# Tracing the Interface Between a Minibinder and PaaJ

The target was PaaJ, a subunit of phenylacetate-CoA oxygenase from Bacillales. Its site combined two exposed loops with neighbouring helices and strands, offering acidic side chains, backbone hydrogen-bond partners and nonpolar patches.

Target sequence: MDAEKQAVREALKSVEDPELPVSIVDLGIVENIDCGPEHIQVVLTPTFSGCPALEHIRKLVIGVLEEQFPGKRAEVGWSFTSSWTSQKISSDGETALKTYGIALAADGVVHCPYCGSKHIVRDSPFGSSLCKEIYYCKHCKNPFEKMKHLA

Starting binder, 93 residues: GRRRRLKRFLEIVRPRLRRLLDKVNFSSADAIKASFAARRRAENLPNLLALSGSSDEDADDLRALLLAIADGEVDPAAALKRYEELFERIERQ

This is the structural model for those sequences.
């Protein structure tokens, strides 16, 4: 593994999605990293939480990389050739999402991220942001959010 | 309905906003993240509440607070205090 590429990946762990308490690395949206003598190219995959956040994330990535690798110009591109799925989320990412009350619906089954119960209802198709829905757990009496599926 | 959805919106957003606002004074990146998060929530609040020509004073107050956070027009500690006051007011209903 390229040591410089690994250093860039490590730096990107400090960049979190503005909607999710998870780094872009742990969300599985860093598709590719290329390093040259004078540049760093990062390719990201859009997610359903990323559309309105794309320019925000781009600015954060450029800022972090140019601060940590002075003398290199950072560029961020987007890949639309593969579909992001929640399976690209790391185990650390999944744990962080559950801690913040965000459920992923693997195979269409929603469980409360706090207690695991299936005794849940959808309270609203509109959540705290466009990419989320509000659910309520009847077992532990907590509201939580579920990420909407991307087409 | 609308009041229950507002209450649940506040419950869900509360710990996330607190986390972001606690970090604002430590980095510009966290300040930008807090601004973005607050703006998106202010923008989606009407959809959640299905507001179509009726007003709700608590919803209006919350949206105004979120926009002030987004624009950097309120001190983080003051913003959290205002949020907790809104939360307690709505919780008692």
């Amino acid at each position: 593994m390229d040591a410089e590429k690994q250093a860039v990946r490590e730096a990107l762990k400090s960049v979190e999605d503005p909607e999710l308490p998870v780094s872009i690395v742990d969300l599985g949206i860093v598709e590719n990293i290329d390093c040259g003598p004078e540049h760093i190219q990062v390719v990201l995959t859009p997610t359903f939480s990323g559309c309105p956040a794309l320019e925000h994330i781009r600015k954060l990535v450029i800022g972090v990389l140019e601060e940590q690798f002075p003398g290199k110009r950072a560029e961020v591109g987007w890949s639309f050739t593969s579909s992001w799925t929640s399976q690209k989320i790391s185990s650390d990412g999944e744990t962080a999402l559950k801690t913040y009350g965000i459920a992923l619906a693997a195979d269409g089954v929603v469980h409360c991220p706090y207690c695991g119960s299936k005794h849940i209802v959808r309270d609203s198709p509109f959540g705290s942001s466009l990419c989320k829905e509000i659910y309520y757990c009847k077992h532990c009496k907590n509201p939580f959010e579920k990420m909407k599926h991307l087409a | 309905g609308r009041r229950r959805r507002l209450k649940r919106f506040l419950e869900i957003v509360r710990p996330r906003l607190r986390r972001l606002l606690d970090k604002v004074n430590f980095s510009s990146a966290d300040a930008i993240k807090a601004s973005f998060a607050a703006r998106r929530r202010a923008e989606n609040l009407p959809n959640l509440l299905a507001l179509s020509g009726s007003s709700d004073e608590d919803a209006d107050d919350l949206r105004a607070l979120l926009l002030a956070i987004a624009d950097g027009e309120v001190d983080p500690a003051a913003a959290l205090k205002r949020y907790e006051e809104l939360f307690e007011r709505i919780e008692r209903q």

All structures and outcomes here were computed, and none was checked by experiment.

Binder helix 1 lay across the target's strands and reached its Y100. Helix 2 met target H56 and the loops at E16–P21 and F126–L130. Each design was made from, and compared with, the best so far, called the incumbent. Mutations always refer to the binder.

## Design 1: F36H and L48F

Consider F36H with L48F: relative to the incumbent, predicted affinity was lowered. In helix 2, F36 had rested against target P18, P52, A53 and H56, whereas the smaller, more polar histidine kept only P18. F48 traded target F126 for S124. Either loss of nonpolar contact could have been responsible, and neither mutation was kept.

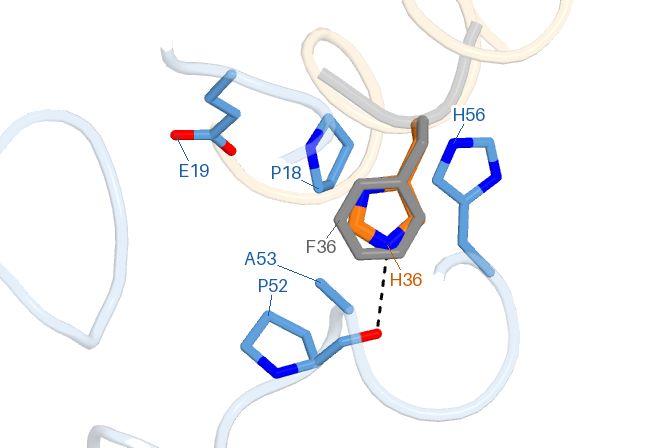
F36H near target P18, P52, A53 and H56, with the old side chain gray, the new one orange and target residues blue. Only one of the repeated predictions is pictured each time, with dashes for its possible hydrogen bonds; the text counts only contacts that most of the models share.

## Design 2: N47V

Taken alone, the N47V variant was predicted to bind about as tightly as the incumbent. Both side chains at this helix 2 position lay against target F126, suggesting that the amide was dispensable. Asparagine stayed.

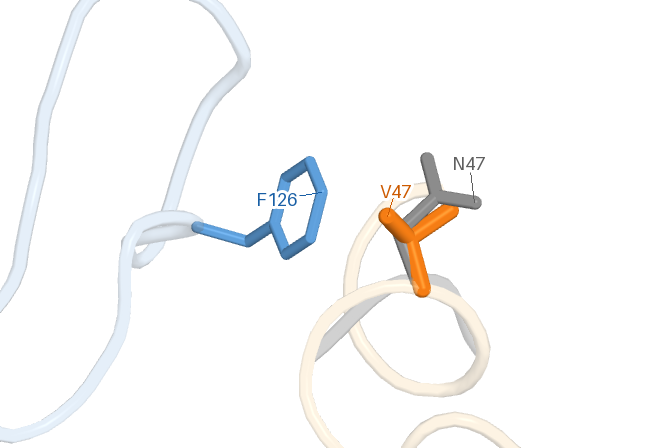
N47V beside target F126.

## Design 3: A29P and K33T

Swapped into the incumbent, A29P and K33T boosted predicted binding. Early in helix 2, A29 had only grazed target L60, while proline settled against V64. Position 33 exchanged a salt bridge to target E16 for packing against P18. Proline is often tolerated near a helix's start, and added nonpolar contact may have helped, though the two effects could not be separated. Both mutations were carried forward.

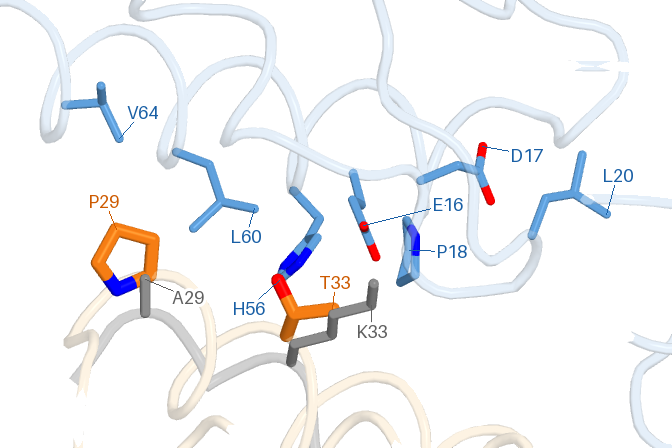
A29P and K33T with target E16, P18, H56, L60 and V64.

## Design 4: P15R and E84D

The binder bearing P15R and E84D was predicted to hold the target less well than the incumbent. In helix 1, P15 had leaned on target Y100. Arginine instead hydrogen-bonded to target Y114 and the P143 backbone, and binder R16 also left Y100. Position 84, in helix 4, made no lasting contact either way. Disruption around Y100 was the likelier cause, and the pair was discarded.

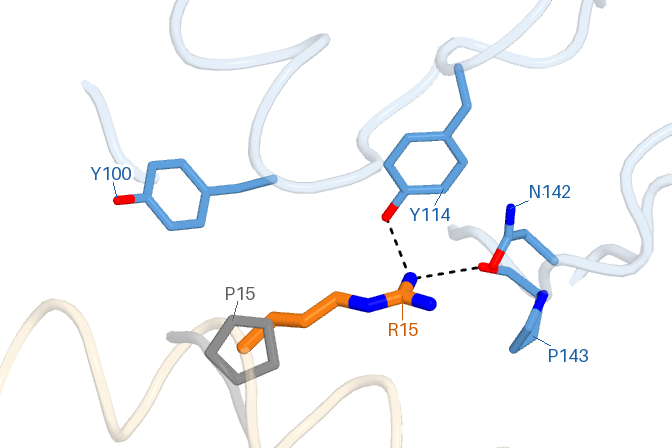
P15R with target Y100, Y114, N142 and P143.

## Design 5: E11D, K23R and N44F

Together, E11D, K23R and N44F seemed to hurt modelled binding. The shorter D11 in helix 1 nearly lost touch with target P143, while loop residue 23 kept its salt bridge to target E16. In helix 2, F44 still lay against the target loop but could not reproduce asparagine's hydrogen bonds to the G127 and S129 backbone. Those bonds may have mattered, although no mutation was isolated. None was retained.

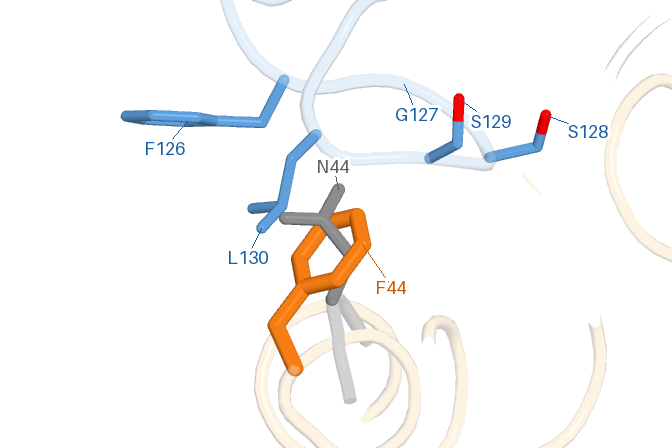
N44F against the target loop from F126 to L130.

## Design 6: R16Q, F36Y and A37R

In the models, R16Q, F36Y and A37R looked like an upgrade in binding. In helix 1, Q16 kept packing on target Y100. It gave up arginine's backbone hydrogen bonds and salt bridge to target E145, but also removed a positive charge near K132. Y36 retained target P18 and H56.

In helix 2, A37 had scarcely reached target P18. Arginine formed a salt bridge with target E16 and hydrogen bonds to the backbone of D17, P18 and L20. Its guanidinium group suited this acidic loop, though the gain belonged to the set. All three were carried forward.

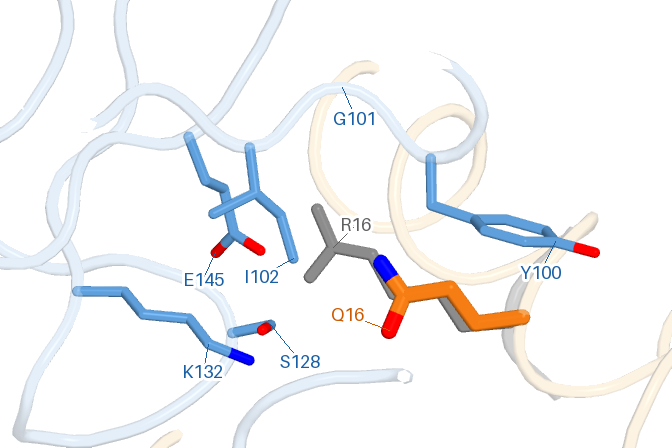
R16Q with target Y100, G101, I102, K132 and E145.

## Design 7: A64R

Consider A64R: predicted affinity was neither raised nor lowered to any clear degree. This helix 3 position had no stable target contact with either side chain, which probably explained the indifference. Alanine remained.

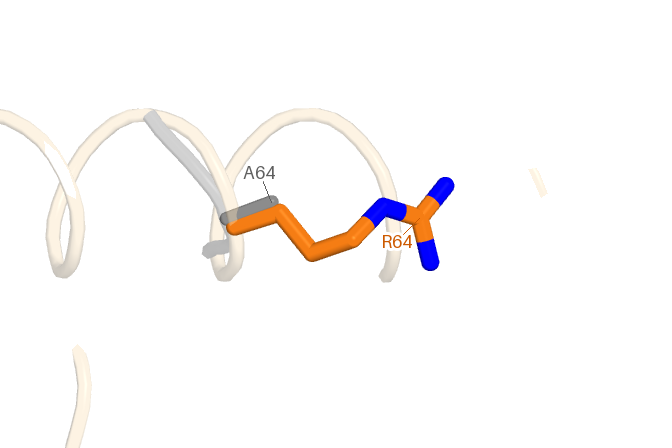
A64R, with no target residue close enough to draw.

## Design 8: R8S and R41M

The variant with R8S and R41M was expected to bind roughly as tightly as the incumbent. In helix 1, S8 kept target P143 but lost Y136 and the salt bridge to D123. In helix 2, M41 preserved contact with target S128 without placing a positive charge near K132. The effects may have cancelled, or both may have been small. Neither mutation was adopted.

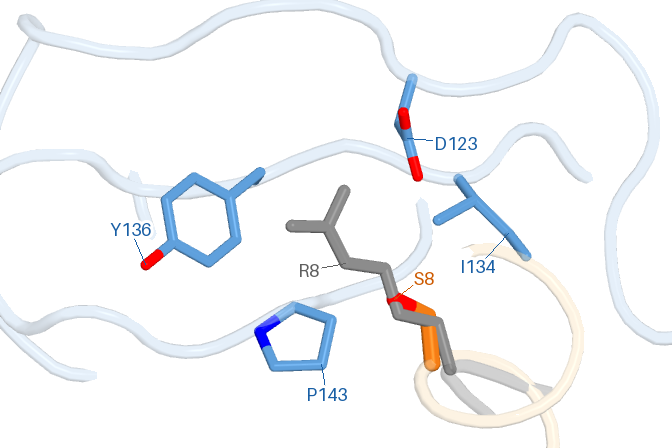
R8S with target D123, I134, Y136 and P143.

## Design 9: S28R

Introduced into the incumbent, S28R strengthened predicted binding. Neither residue at this helix 2 position touched the target consistently, so the contacts did not explain the gain. The mutation was carried forward.

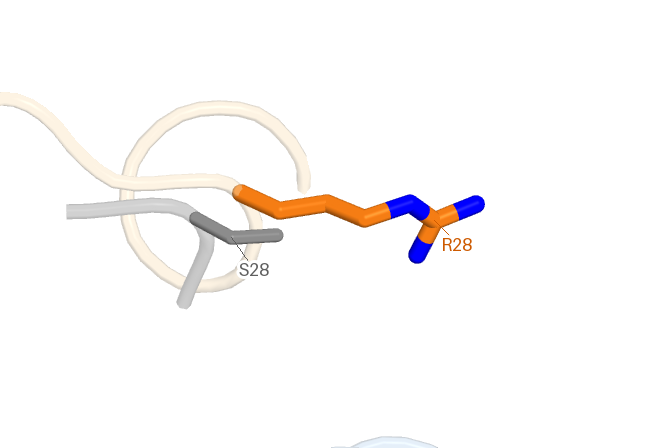
S28R, with no target residue within drawing range.

## Design 10: V13L and P15R

The binder bearing V13L and P15R was predicted to bind worse than the incumbent. In helix 1, L13 lost valine's marginal contact with target S128. R15 hydrogen-bonded to target Y114, N142 and the P143 backbone, but both it and binder Q16 left Y100. The new polar contacts apparently did not compensate, and both mutations were dropped.

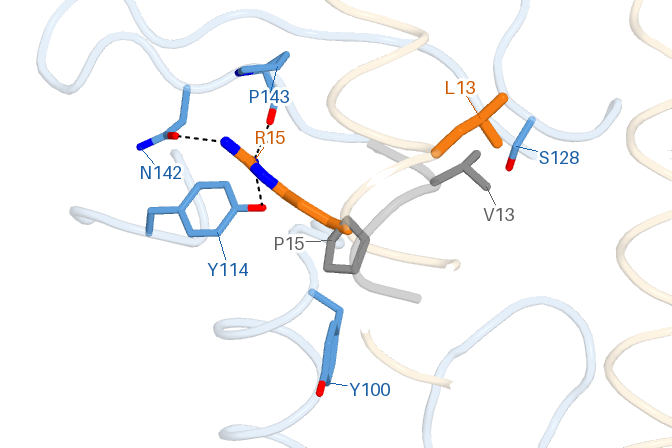
V13L and P15R with target Y100, Y114, S128, N142 and P143.

## Design 11: R37I

R37I seemed to weaken modelled binding. Isoleucine touched target P18 but could supply neither the salt bridge to E16 nor the hydrogen bonds to the loop backbone. This single mutation supported the inference that arginine's polar network was valuable, and R37 stayed.

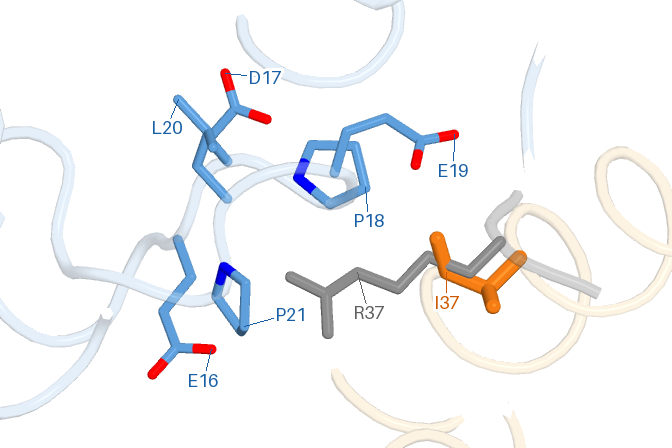
R37I beside the target loop from E16 to P21.

## Design 12: R40Q

In the models, R40Q looked like an even trade for binding. This helix 2 residue lost its salt bridge to target E19 and only brushed S128. That ion pair evidently added little, perhaps because water competes well for exposed charges. The incumbent was unchanged.

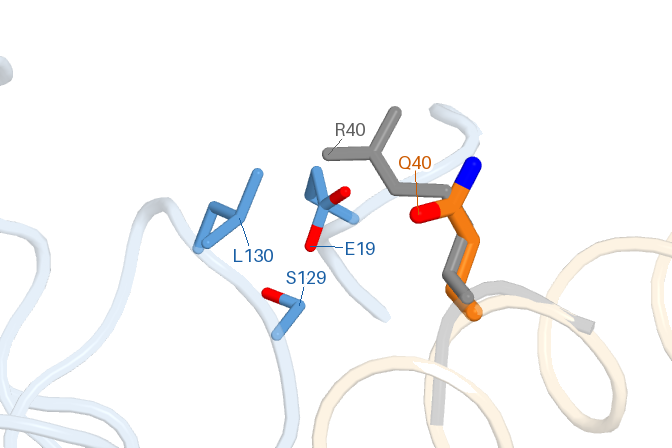
R40Q with target E19, S129 and L130.

## Design 13: R19H

Consider R19H: predicted affinity stayed about level with the incumbent's. In helix 1, arginine had formed a salt bridge to target E16 and lain against P21 and Y100. Histidine packed against and hydrogen-bonded to both E16 and Y100, apparently an adequate substitute. It was not adopted.

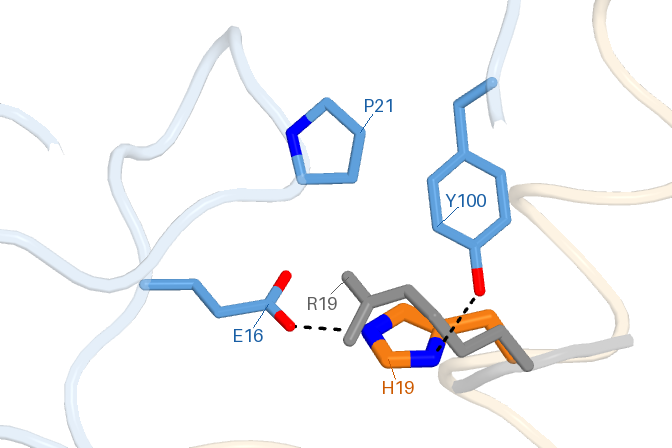
R19H with target E16, P21 and Y100.

## Design 14: V13L and Y36E

The variant with V13L and Y36E was expected to bind far less tightly than the incumbent. L13 again lost its faint contact with target S128. E36 kept target H56 but lost P18, replacing an aromatic ring with a negative charge near an acidic loop. That mismatch was the more plausible cause, though Y36E was not tested alone. Both were rejected.

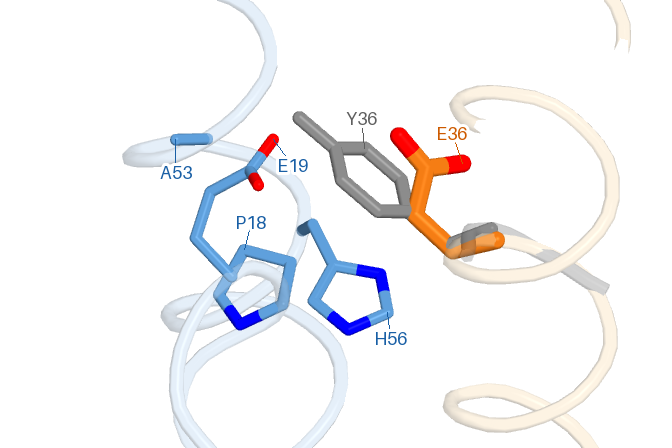
Y36E with target P18, E19, A53 and H56.

## Design 15: I12V, P15R and N47R

Swapped into the incumbent, I12V, P15R and N47R impaired predicted binding. In helix 1, the shorter V12 kept target P143, F144 and E145 but no longer reached I134. R15 again abandoned target Y100 for Y114, N142 and P143, while R47 kept F126 and added L130. Lost packing along helix 1 may have outweighed the additions. None was kept.

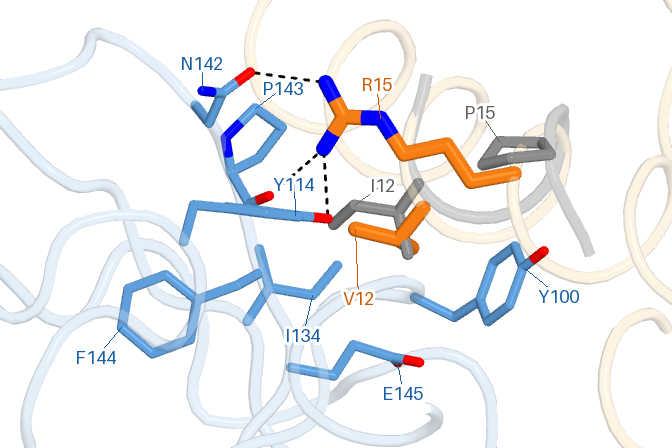
I12V and P15R with target Y100, Y114, I134, N142 and P143.

## Design 16: I12V and P15R

The binder bearing just I12V and P15R was predicted to bind worse than the incumbent. V12 again lost target I134, and R15 and binder Q16 both left Y100. N47R was therefore not needed for the previous decline, but the shares of these two mutations remained unresolved. Both were discarded.

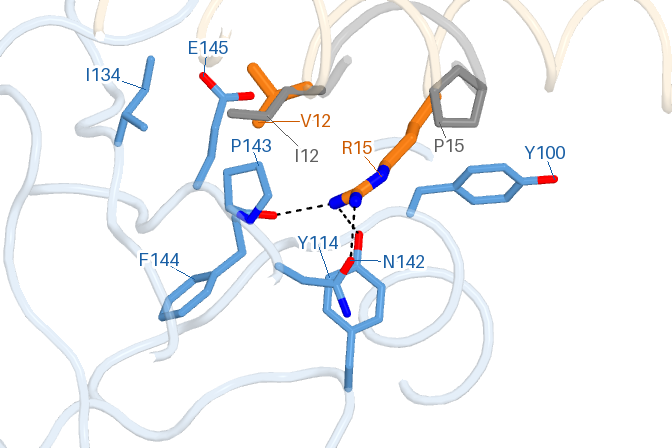
I12V and P15R with target Y100, I134, P143, F144 and E145.

## The final binder

Design 9 was the best overall, carrying R16Q, S28R, A29P, K33T, F36Y and A37R. Its predicted binding was far better than the starting binder's, and its interface was modelled with confidence.

Final sequence: GRRRRLKRFLEIVRPQLRRLLDKVNFSRPDAITASYRARRRAENLPNLLALSGSSDEDADDLRALLLAIADGEVDPAAALKRYEELFERIERQ

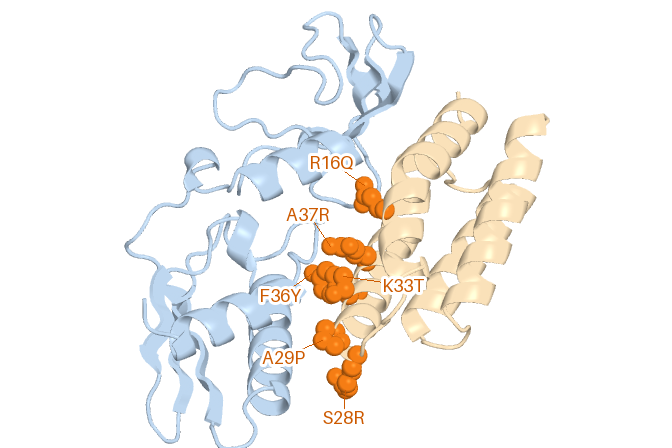
The final complex, with the target pale blue, the binder pale orange and side chains that differ from the start as orange spheres.

## What the target wants from a binder

The predictions favored arginine at binder position 37, engaging target E16 and the adjacent backbone, and phenylalanine or tyrosine at 36, covering target P18 and H56. They also favored P29 with T33, and R28 for reasons the contacts left unclear.

With less certainty, since these positions changed only alongside others, they favored binder I12 reaching target I134, P15 against Y100, hydrogen-bonding N44 at the G127–S129 backbone, and L48 against F126. Binder positions 19, 40 and 47 each tolerated a substitution.

The predictions argued against isoleucine at binder position 37, glutamate or histidine at 36, and arginine at 15, which was never tested alone but lost target Y100 in every design that carried it.